Student: The target is a MerR-family DNA-binding transcriptional regulator from Bacillota.

Target sequence: MFKIGEFSKLTQVTVRMLRYYDEIDLLKPSKIDENNGYRLYAIDQVPELQKILMLRDARFSINEIKDIMNNWDKDTLINHLEDKVKEIEKNIAIEKKRSRDIQKSISDIKESDDEFHYAVKIKQIPAMNVLSLRRIVPDFYAEGILWAEIYKYIEDIDARIKSVHMKERKTSHGIM

Starting nanobody: EVQLVESGGGLVQAGGSLRLSCVASGIIPINAVRAWYRQPPGNERDWVATIDGSTTYYADSVKGRFTVSRDNAKNTLYLQMNSLEPEDTATYYCWDPEQDIWGQGTLVTVSS

In silico complex, binder last:
Amino acid sequence: MFKIGEFSKLTQVTVRMLRYYDEIDLLKPSKIDENNGYRLYAIDQVPELQKILMLRDARFSINEIKDIMNNWDKDTLINHLEDKVKEIEKNIAIEKKRSRDIQKSISDIKESDDEFHYAVKIKQIPAMNVLSLRRIVPDFYAEGILWAEIYKYIEDIDARIKSVHMKERKTSHGIM
Amino acid sequence: EVQLVESGGGLVQAGGSLRLSCVASGIIPINAVRAWYRQPPGNERDWVATIDGSTTYYADSVKGRFTVSRDNAKNTLYLQMNSLEPEDTATYYCWDPEQDIWGQGTLVTVSS
Repeated sequence: MFKIGEFSKLTQVTVRMLRYYDEIDLLKPSKIDENNGYRLYAIDQVPELQKILMLRDARFSINEIKDIMNNWDKDTLINHLEDKVKEIEKNIAIEKKRSRDIQKSISDIKESDDEFHYAVKIKQIPAMNVLSLRRIVPDFYAEGILWAEIYKYIEDIDARIKSVHMKERKTSHGIM
Repeated sequence: EVQLVESGGGLVQAGGSLRLSCVASGIIPINAVRAWYRQPPGNERDWVATIDGSTTYYADSVKGRFTVSRDNAKNTLYLQMNSLEPEDTATYYCWDPEQDIWGQGTLVTVSS
């Protein structure tokens, strides 16, 4: 039997983590010493803890780990692994969408600058000042796209003064 | 590197309610495991609640009175504390078990 400090050194898991696993009923000490209340761990709990750590590394939830440990068999493990793959694939899709939304915001910012630059350049050839939003995006005015570009351009000017990161969070579902 | 910052602590009368917040900064996995601990004056940190994905776990002493939740869009963990008792007086800490990172804590004082 090992005290929690000895078991911590043996397993390379912190005392804090072992106390936590006890509190959430994930790995309970084999015995509580009636005289002093110390947590005592058995050597056969080393493989049990190793299984828990492997399942946590695979991002299984506490409830999933409890079910796998209580029903340690091939079919239960395979079912949980298959469900975990589906969960991971779903999260990857969410993160890819976030990445695409951020990339679109970057592209919109660059296009707004390029369009502004080109619009000013075109107007300077006929020796005119650029004084209206129509000069900034003249080719898109006849379609609903123009209103979206004007709105984004105004927001981009404000974002350049403050922070681009806040605009990106708004365009990516508010994920921060 | 993840940083955790708790807020919302304060003085409240017995029977009252408080909502604690823990804002996480840095790169955070979706549905990362988070826990609330509390440290009563002169005592060790005690586990209060854990959220793992959408599943929640509570210590017996707070079950039915406290609710843990999260807003992934704001990277914020919440602890709704109802029916507070003087025994709930403690510094409350947010913890990331995966990275072993603690917040600075927020003091909750429940007066009788």

All structures and binding effects discussed here are predictions, not measurements.

Numbering straight along each chain, how does the nanobody fare with T50→I and D52→E in CDR2?

Tutor: T50 hydrogen-bonds to target Y20. D52 forms a salt bridge with target R56, lies against S61 and I62, and hydrogen-bonds to the I62 backbone. The design ranks far lower than the start, which remains our baseline, and has no reliable docked structure. Isoleucine lacks a hydroxyl and glutamate may overshoot the backbone, so either swap could be responsible.

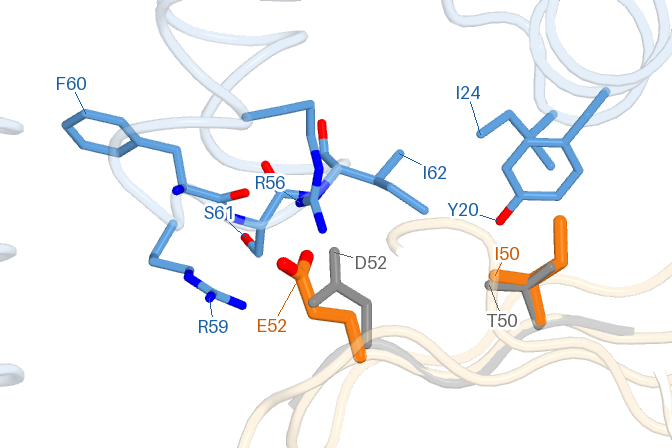
T50→I and D52→E are shown near target Y20, R56 and I62, with old side chains gray, new ones orange and target residues blue. Throughout, dashed lines are the polar contacts of just the one model drawn; only those that persist from model to model count as bonds in the text.

Student: What about I30→R in CDR1 with T50→W?

Tutor: I30 rests against target E95, and T50 bonds to target Y20. This pair ranks far lower, leaving the binder's placement uncertain. Tryptophan may be too bulky for threonine's space, though its effect can't be separated from the arginine's.

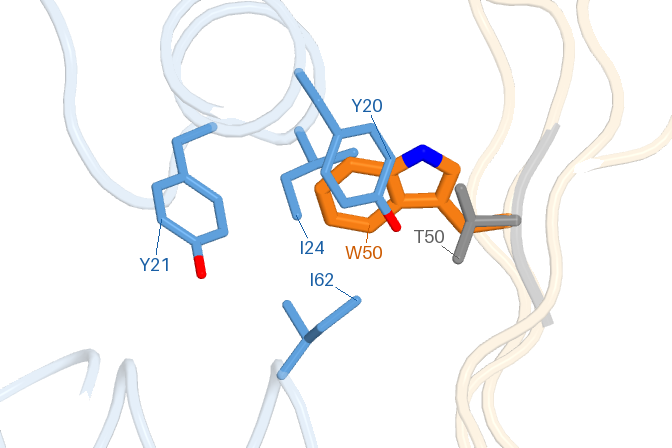
T50→W is shown among target Y20, Y21, I24 and I62.

Student: And P97→E with D100→N, in CDR3?

Tutor: P97 sits against target Y20, while D100 makes a salt bridge with target R16. The ranking is much lower, and no dependable complex emerges. Asparagine keeps aspartate's shape but loses the charge that suits arginine, and replacing proline may loosen the loop. Either could matter.

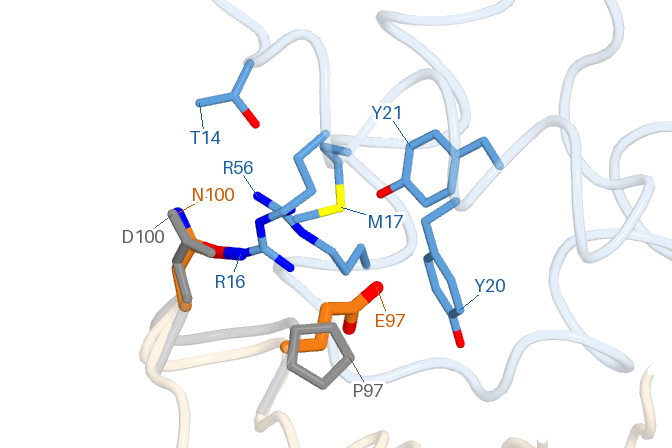
P97→E and D100→N appear beside target R16, M17 and Y20.

Student: What happens with T55→L in CDR2 and W95→G in CDR3?

Tutor: T55 only grazes target N63, whereas W95 lies across target R16, M17 and Y20. The design ranks far lower, without a trustworthy binding arrangement. Glycine can't replace a broad aromatic surface, which makes it the likelier cause, although the swaps come together.

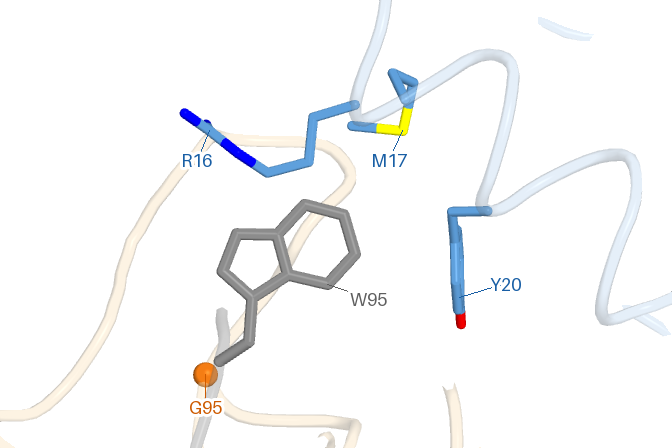
W95→G is shown with target R16, M17 and Y20.

Student: How does V33→P do on its own?

Tutor: V33, in CDR1, brushes target Y20 and R56. The design ranks higher and becomes the baseline. Proline makes no lasting target contact, and the binder settles differently. Its ring may hold the loop in a useful shape, but direct contacts don't explain the gain.

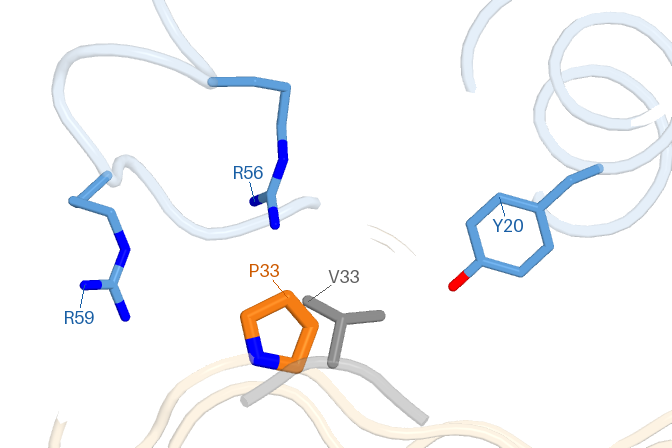
V33→P appears near target Y20, R56 and R59.

Student: With P33 in place, what do I30→V and E98→G do?

Tutor: In this baseline I30 has no stable partner, and E98, in CDR3, forms a salt bridge with target R59. The result ranks lower. The binder moves, and neither new residue holds a contact. Losing the side chain at 98 plausibly costs both contact and loop stiffness, though valine may contribute.

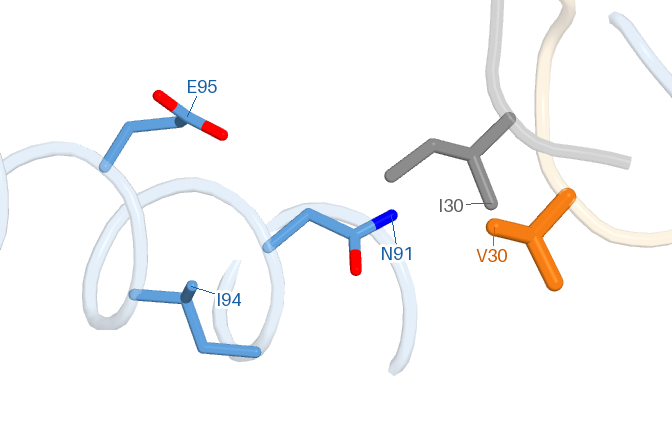
I30→V is shown with target N91, I94 and E95.

Student: What about D52→F and Y57→R, both in CDR2?

Tutor: D52 still fits against target S61 and I62 and bonds to the I62 backbone. Y57 leans on that same isoleucine and hydrogen-bonds to target N63. These swaps rank far lower, with no clear docking. Phenylalanine can't accept the backbone hydrogen bond, and arginine may cover the nonpolar I62 less well than a ring does.

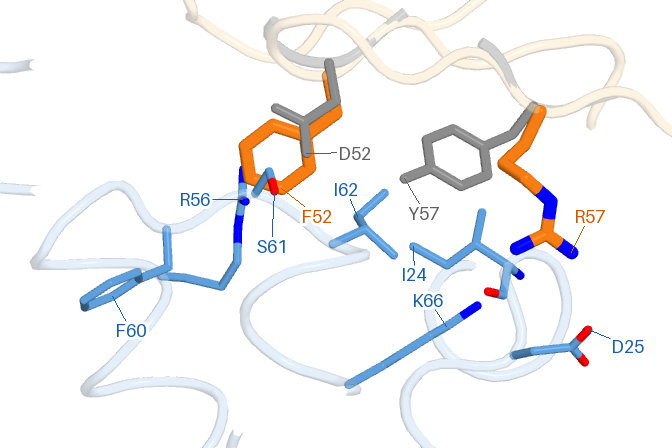
D52→F and Y57→R appear near target S61, I62 and K66.

Student: How does the design with P29→N in CDR1 and P97→N in CDR3 compare?

Tutor: Both prolines make only light contact in this baseline, P29 with target R59 and P97 with target M17 and Y20. The design ranks far lower, and the binder can't be placed with any certainty. Such faint contacts hardly explain so large a drop. Proline restricts the backbone, so one or both may help by keeping a loop in shape.

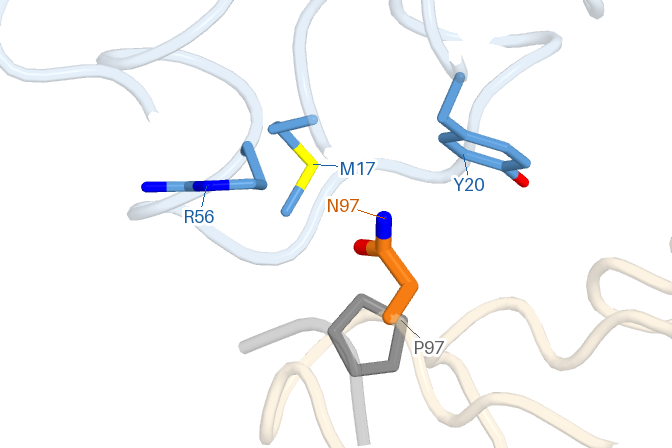
P97→N is shown near target M17, Y20 and R56.

Student: And T50→E with Y57→E?

Tutor: T50 bonds to target Y20, and Y57 meets target I62 and N63. With both replaced, the design ranks far lower, and its contacts are too uncertain to read. A likely difficulty is that both glutamates bring charge to largely nonpolar side chains, where shedding water is costly.

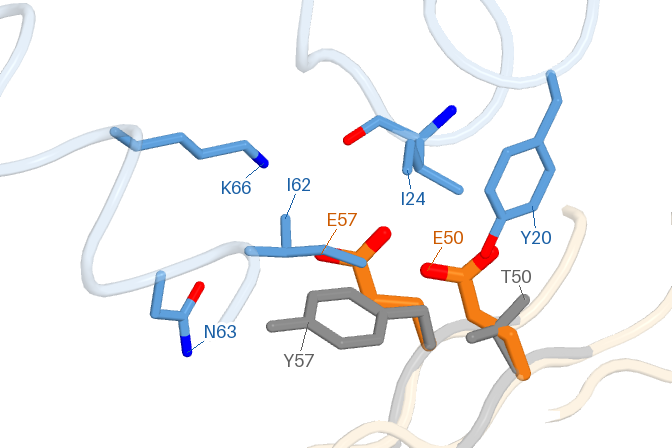
T50→E and Y57→E are shown with target Y20, I62 and N63.

Student: How about D52→N with Y57→F?

Tutor: D52 holds the target's I62 backbone, while Y57 touches I62 and bonds to N63. The design ranks much lower and gives no reliable complex. Both swaps roughly preserve shape, so the lost charge at 52 or the lost hydroxyl at 57 may be the cause. This pair alone can't say which.

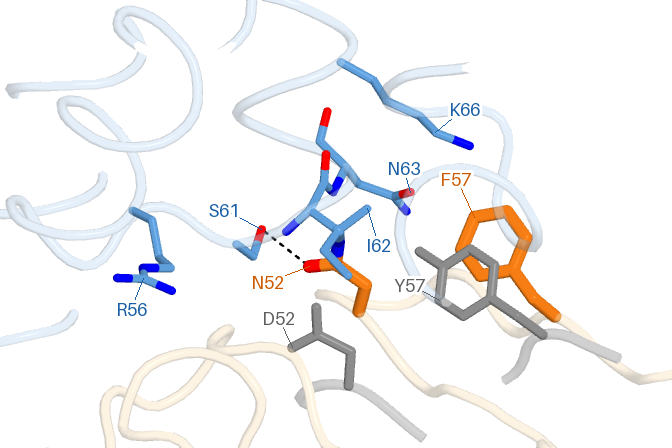
D52→N and Y57→F appear beside target S61, I62 and N63.

Student: What does P33→I do?

Tutor: P33 has no persistent contact with the target. Isoleucine ranks lower, so proline stays. The binder shifts, and I33 lightly touches target Y20 and I62. Valine and isoleucine both reach the target yet trail proline, which suggests that backbone shape matters more here than a glancing contact.

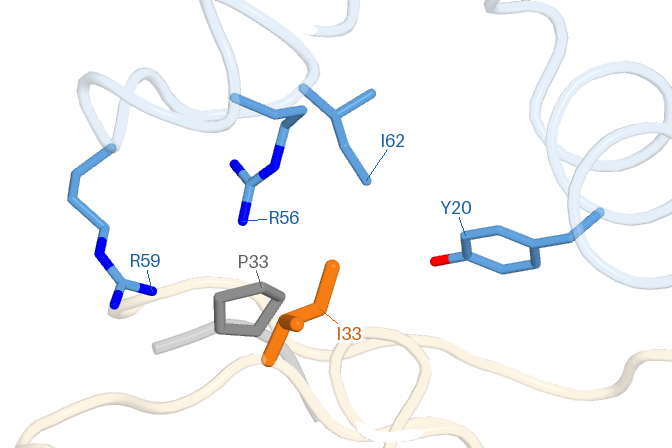
P33→I is shown near target Y20, R56 and I62.

Student: And its CDR1 neighbors, with N31→Y and A32→Q?

Tutor: Neither original residue steadily engages the target. The ranking is about level, and the baseline is kept. The new side chains find no partners either. The binder repositions so that T50 presses on target Y20 and T55 on target N63, with no evident net benefit.

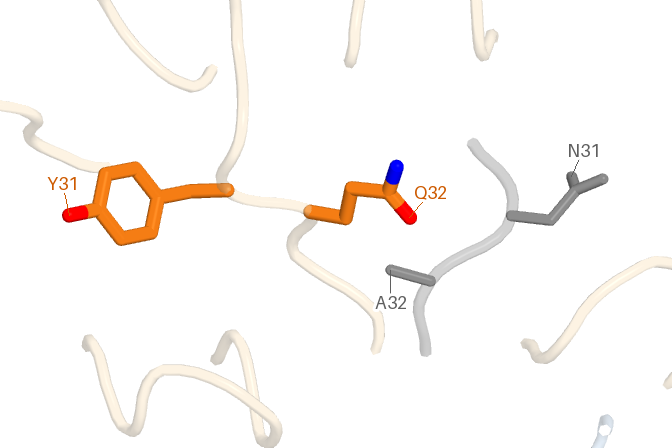
N31→Y and A32→Q are shown with no target residue close enough to draw.

Student: What comes of I28→T in CDR1 together with Y57→F?

Tutor: I28 has no regular target contact, and Y57 lies on target I62 and bonds to N63. This design ranks higher, and both swaps enter the baseline. In the adjusted complex T28 remains unengaged, while F57 keeps the I62 contact without the hydrogen bond. Neither swap can claim the gain alone, but the hydroxyl looks dispensable, which points to D52→N as the earlier problem.

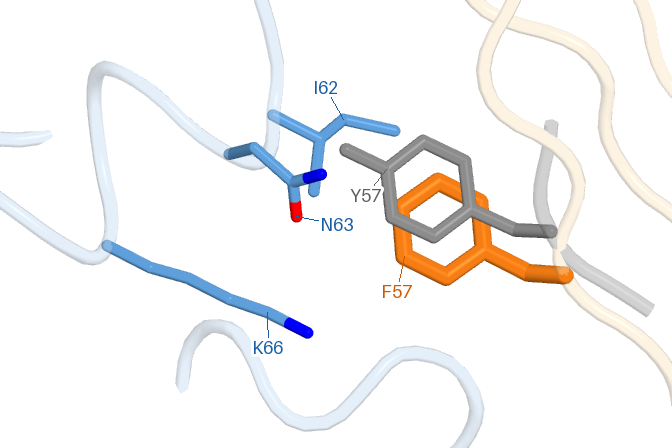
Y57→F appears with target I62, N63 and K66.

Student: From there, how do T55→N and F57→T fare?

Tutor: T55 skims target N63, and F57 rests on target I62. The pair ranks far lower. As the binder shifts, N55 lies against N63 and hydrogen-bonds to it, but T57 has no stable contact. The new bond apparently can't make up for removing the ring from I62.

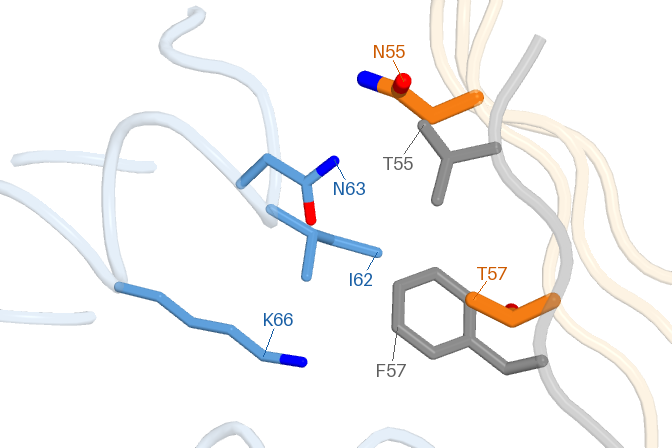
T55→N and F57→T are shown beside target I62, N63 and K66.

Student: What about T55→Y and E98→Y?

Tutor: Both old contacts are faint in this baseline, T55 with target N63 and E98 with target R56. The design ranks lower. The binder moves, with Y55 resting on N63 and Y98 on R56, so lost contact at these positions isn't the explanation. One or both rings may be too bulky for a comfortable fit.

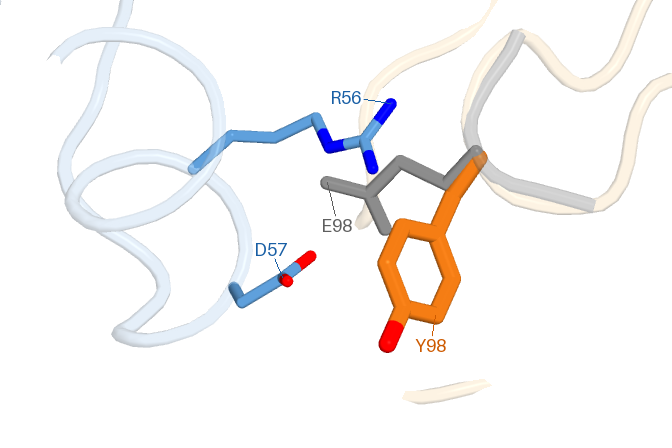
E98→Y appears near target R56 and D57.

Student: And I30→K alone?

Tutor: I30 now just reaches target E95. The rank is essentially unchanged, so isoleucine stays. Lysine could in principle pair with that glutamate, but the binder shifts and K30 forms no lasting contact. This position seems to contribute little.

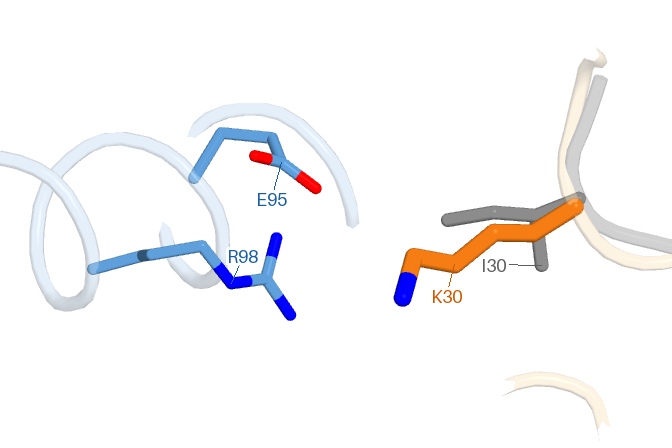
I30→K is shown with target E95 and R98.

Student: What happens with T55→D and E98→L?

Tutor: Again, T55 grazes target N63 and E98 grazes target R56. This design ranks higher and becomes the baseline. The binder resettles with D55 against N63 and hydrogen-bonded to it, L98 against R56, and F57 now also meeting N63. Aspartate can accept a bond from the asparagine's amide, and leucine may suit the nonpolar stem of arginine. The credit could belong to either or both.

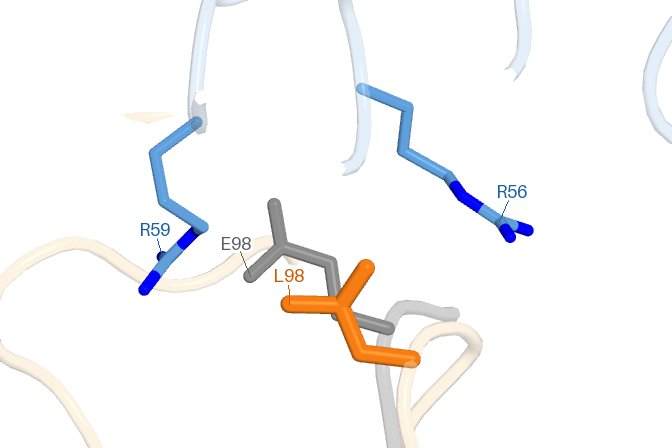
E98→L appears beside target R56 and R59.

Student: Which design is best overall?

Tutor: That one, carrying I28→T, V33→P, T55→D, Y57→F and E98→L. It ranks far higher than the start, and its interface is predicted with moderate confidence.

Its sequence is: EVQLVESGGGLVQAGGSLRLSCVASGITPINAPRAWYRQPPGNERDWVATIDGSDTFYADSVKGRFTVSRDNAKNTLYLQMNSLEPEDTATYYCWDPLQDIWGQGTLVTVSS

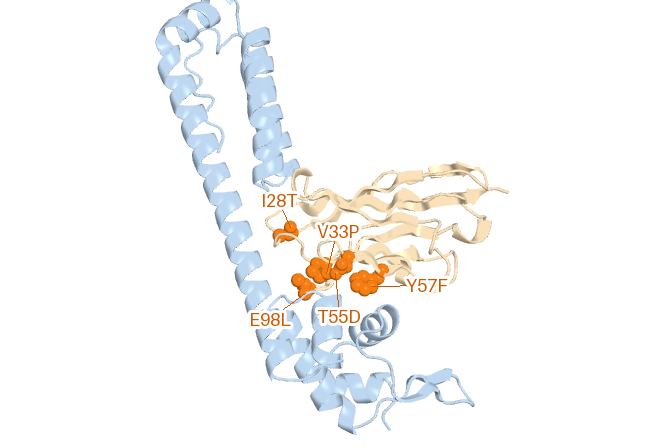
The whole final complex shows the target in pale blue and the binder in pale orange, with side chains changed from the start as orange spheres.

Student: So what does this target want from a binder?

Tutor: The predictions favor aromatic surfaces against its helices: binder W95 on target R16, M17 and Y20, and binder F57 on target I62 and N63. Short polar side chains complete the fit, with T50 bonding to target Y20, D52 to the I62 backbone and D55 to N63, while D100 pairs with R16.

The framework also takes part, though no swap tests it. W47 lies on target Y20, E23 and I24, W102 meets target R16, and E44 forms a salt bridge with target R19. In the loops, the favored design has P29 against target R59, leucine at 98 against target R56, and proline at 33, probably for shape.

The predictions disfavor designs that replace T50 or D52, even conservatively, remove the ring at 57 or 95, or replace the loop prolines, although most of that evidence comes from paired swaps. Added contact alone does not reliably raise a design's rank.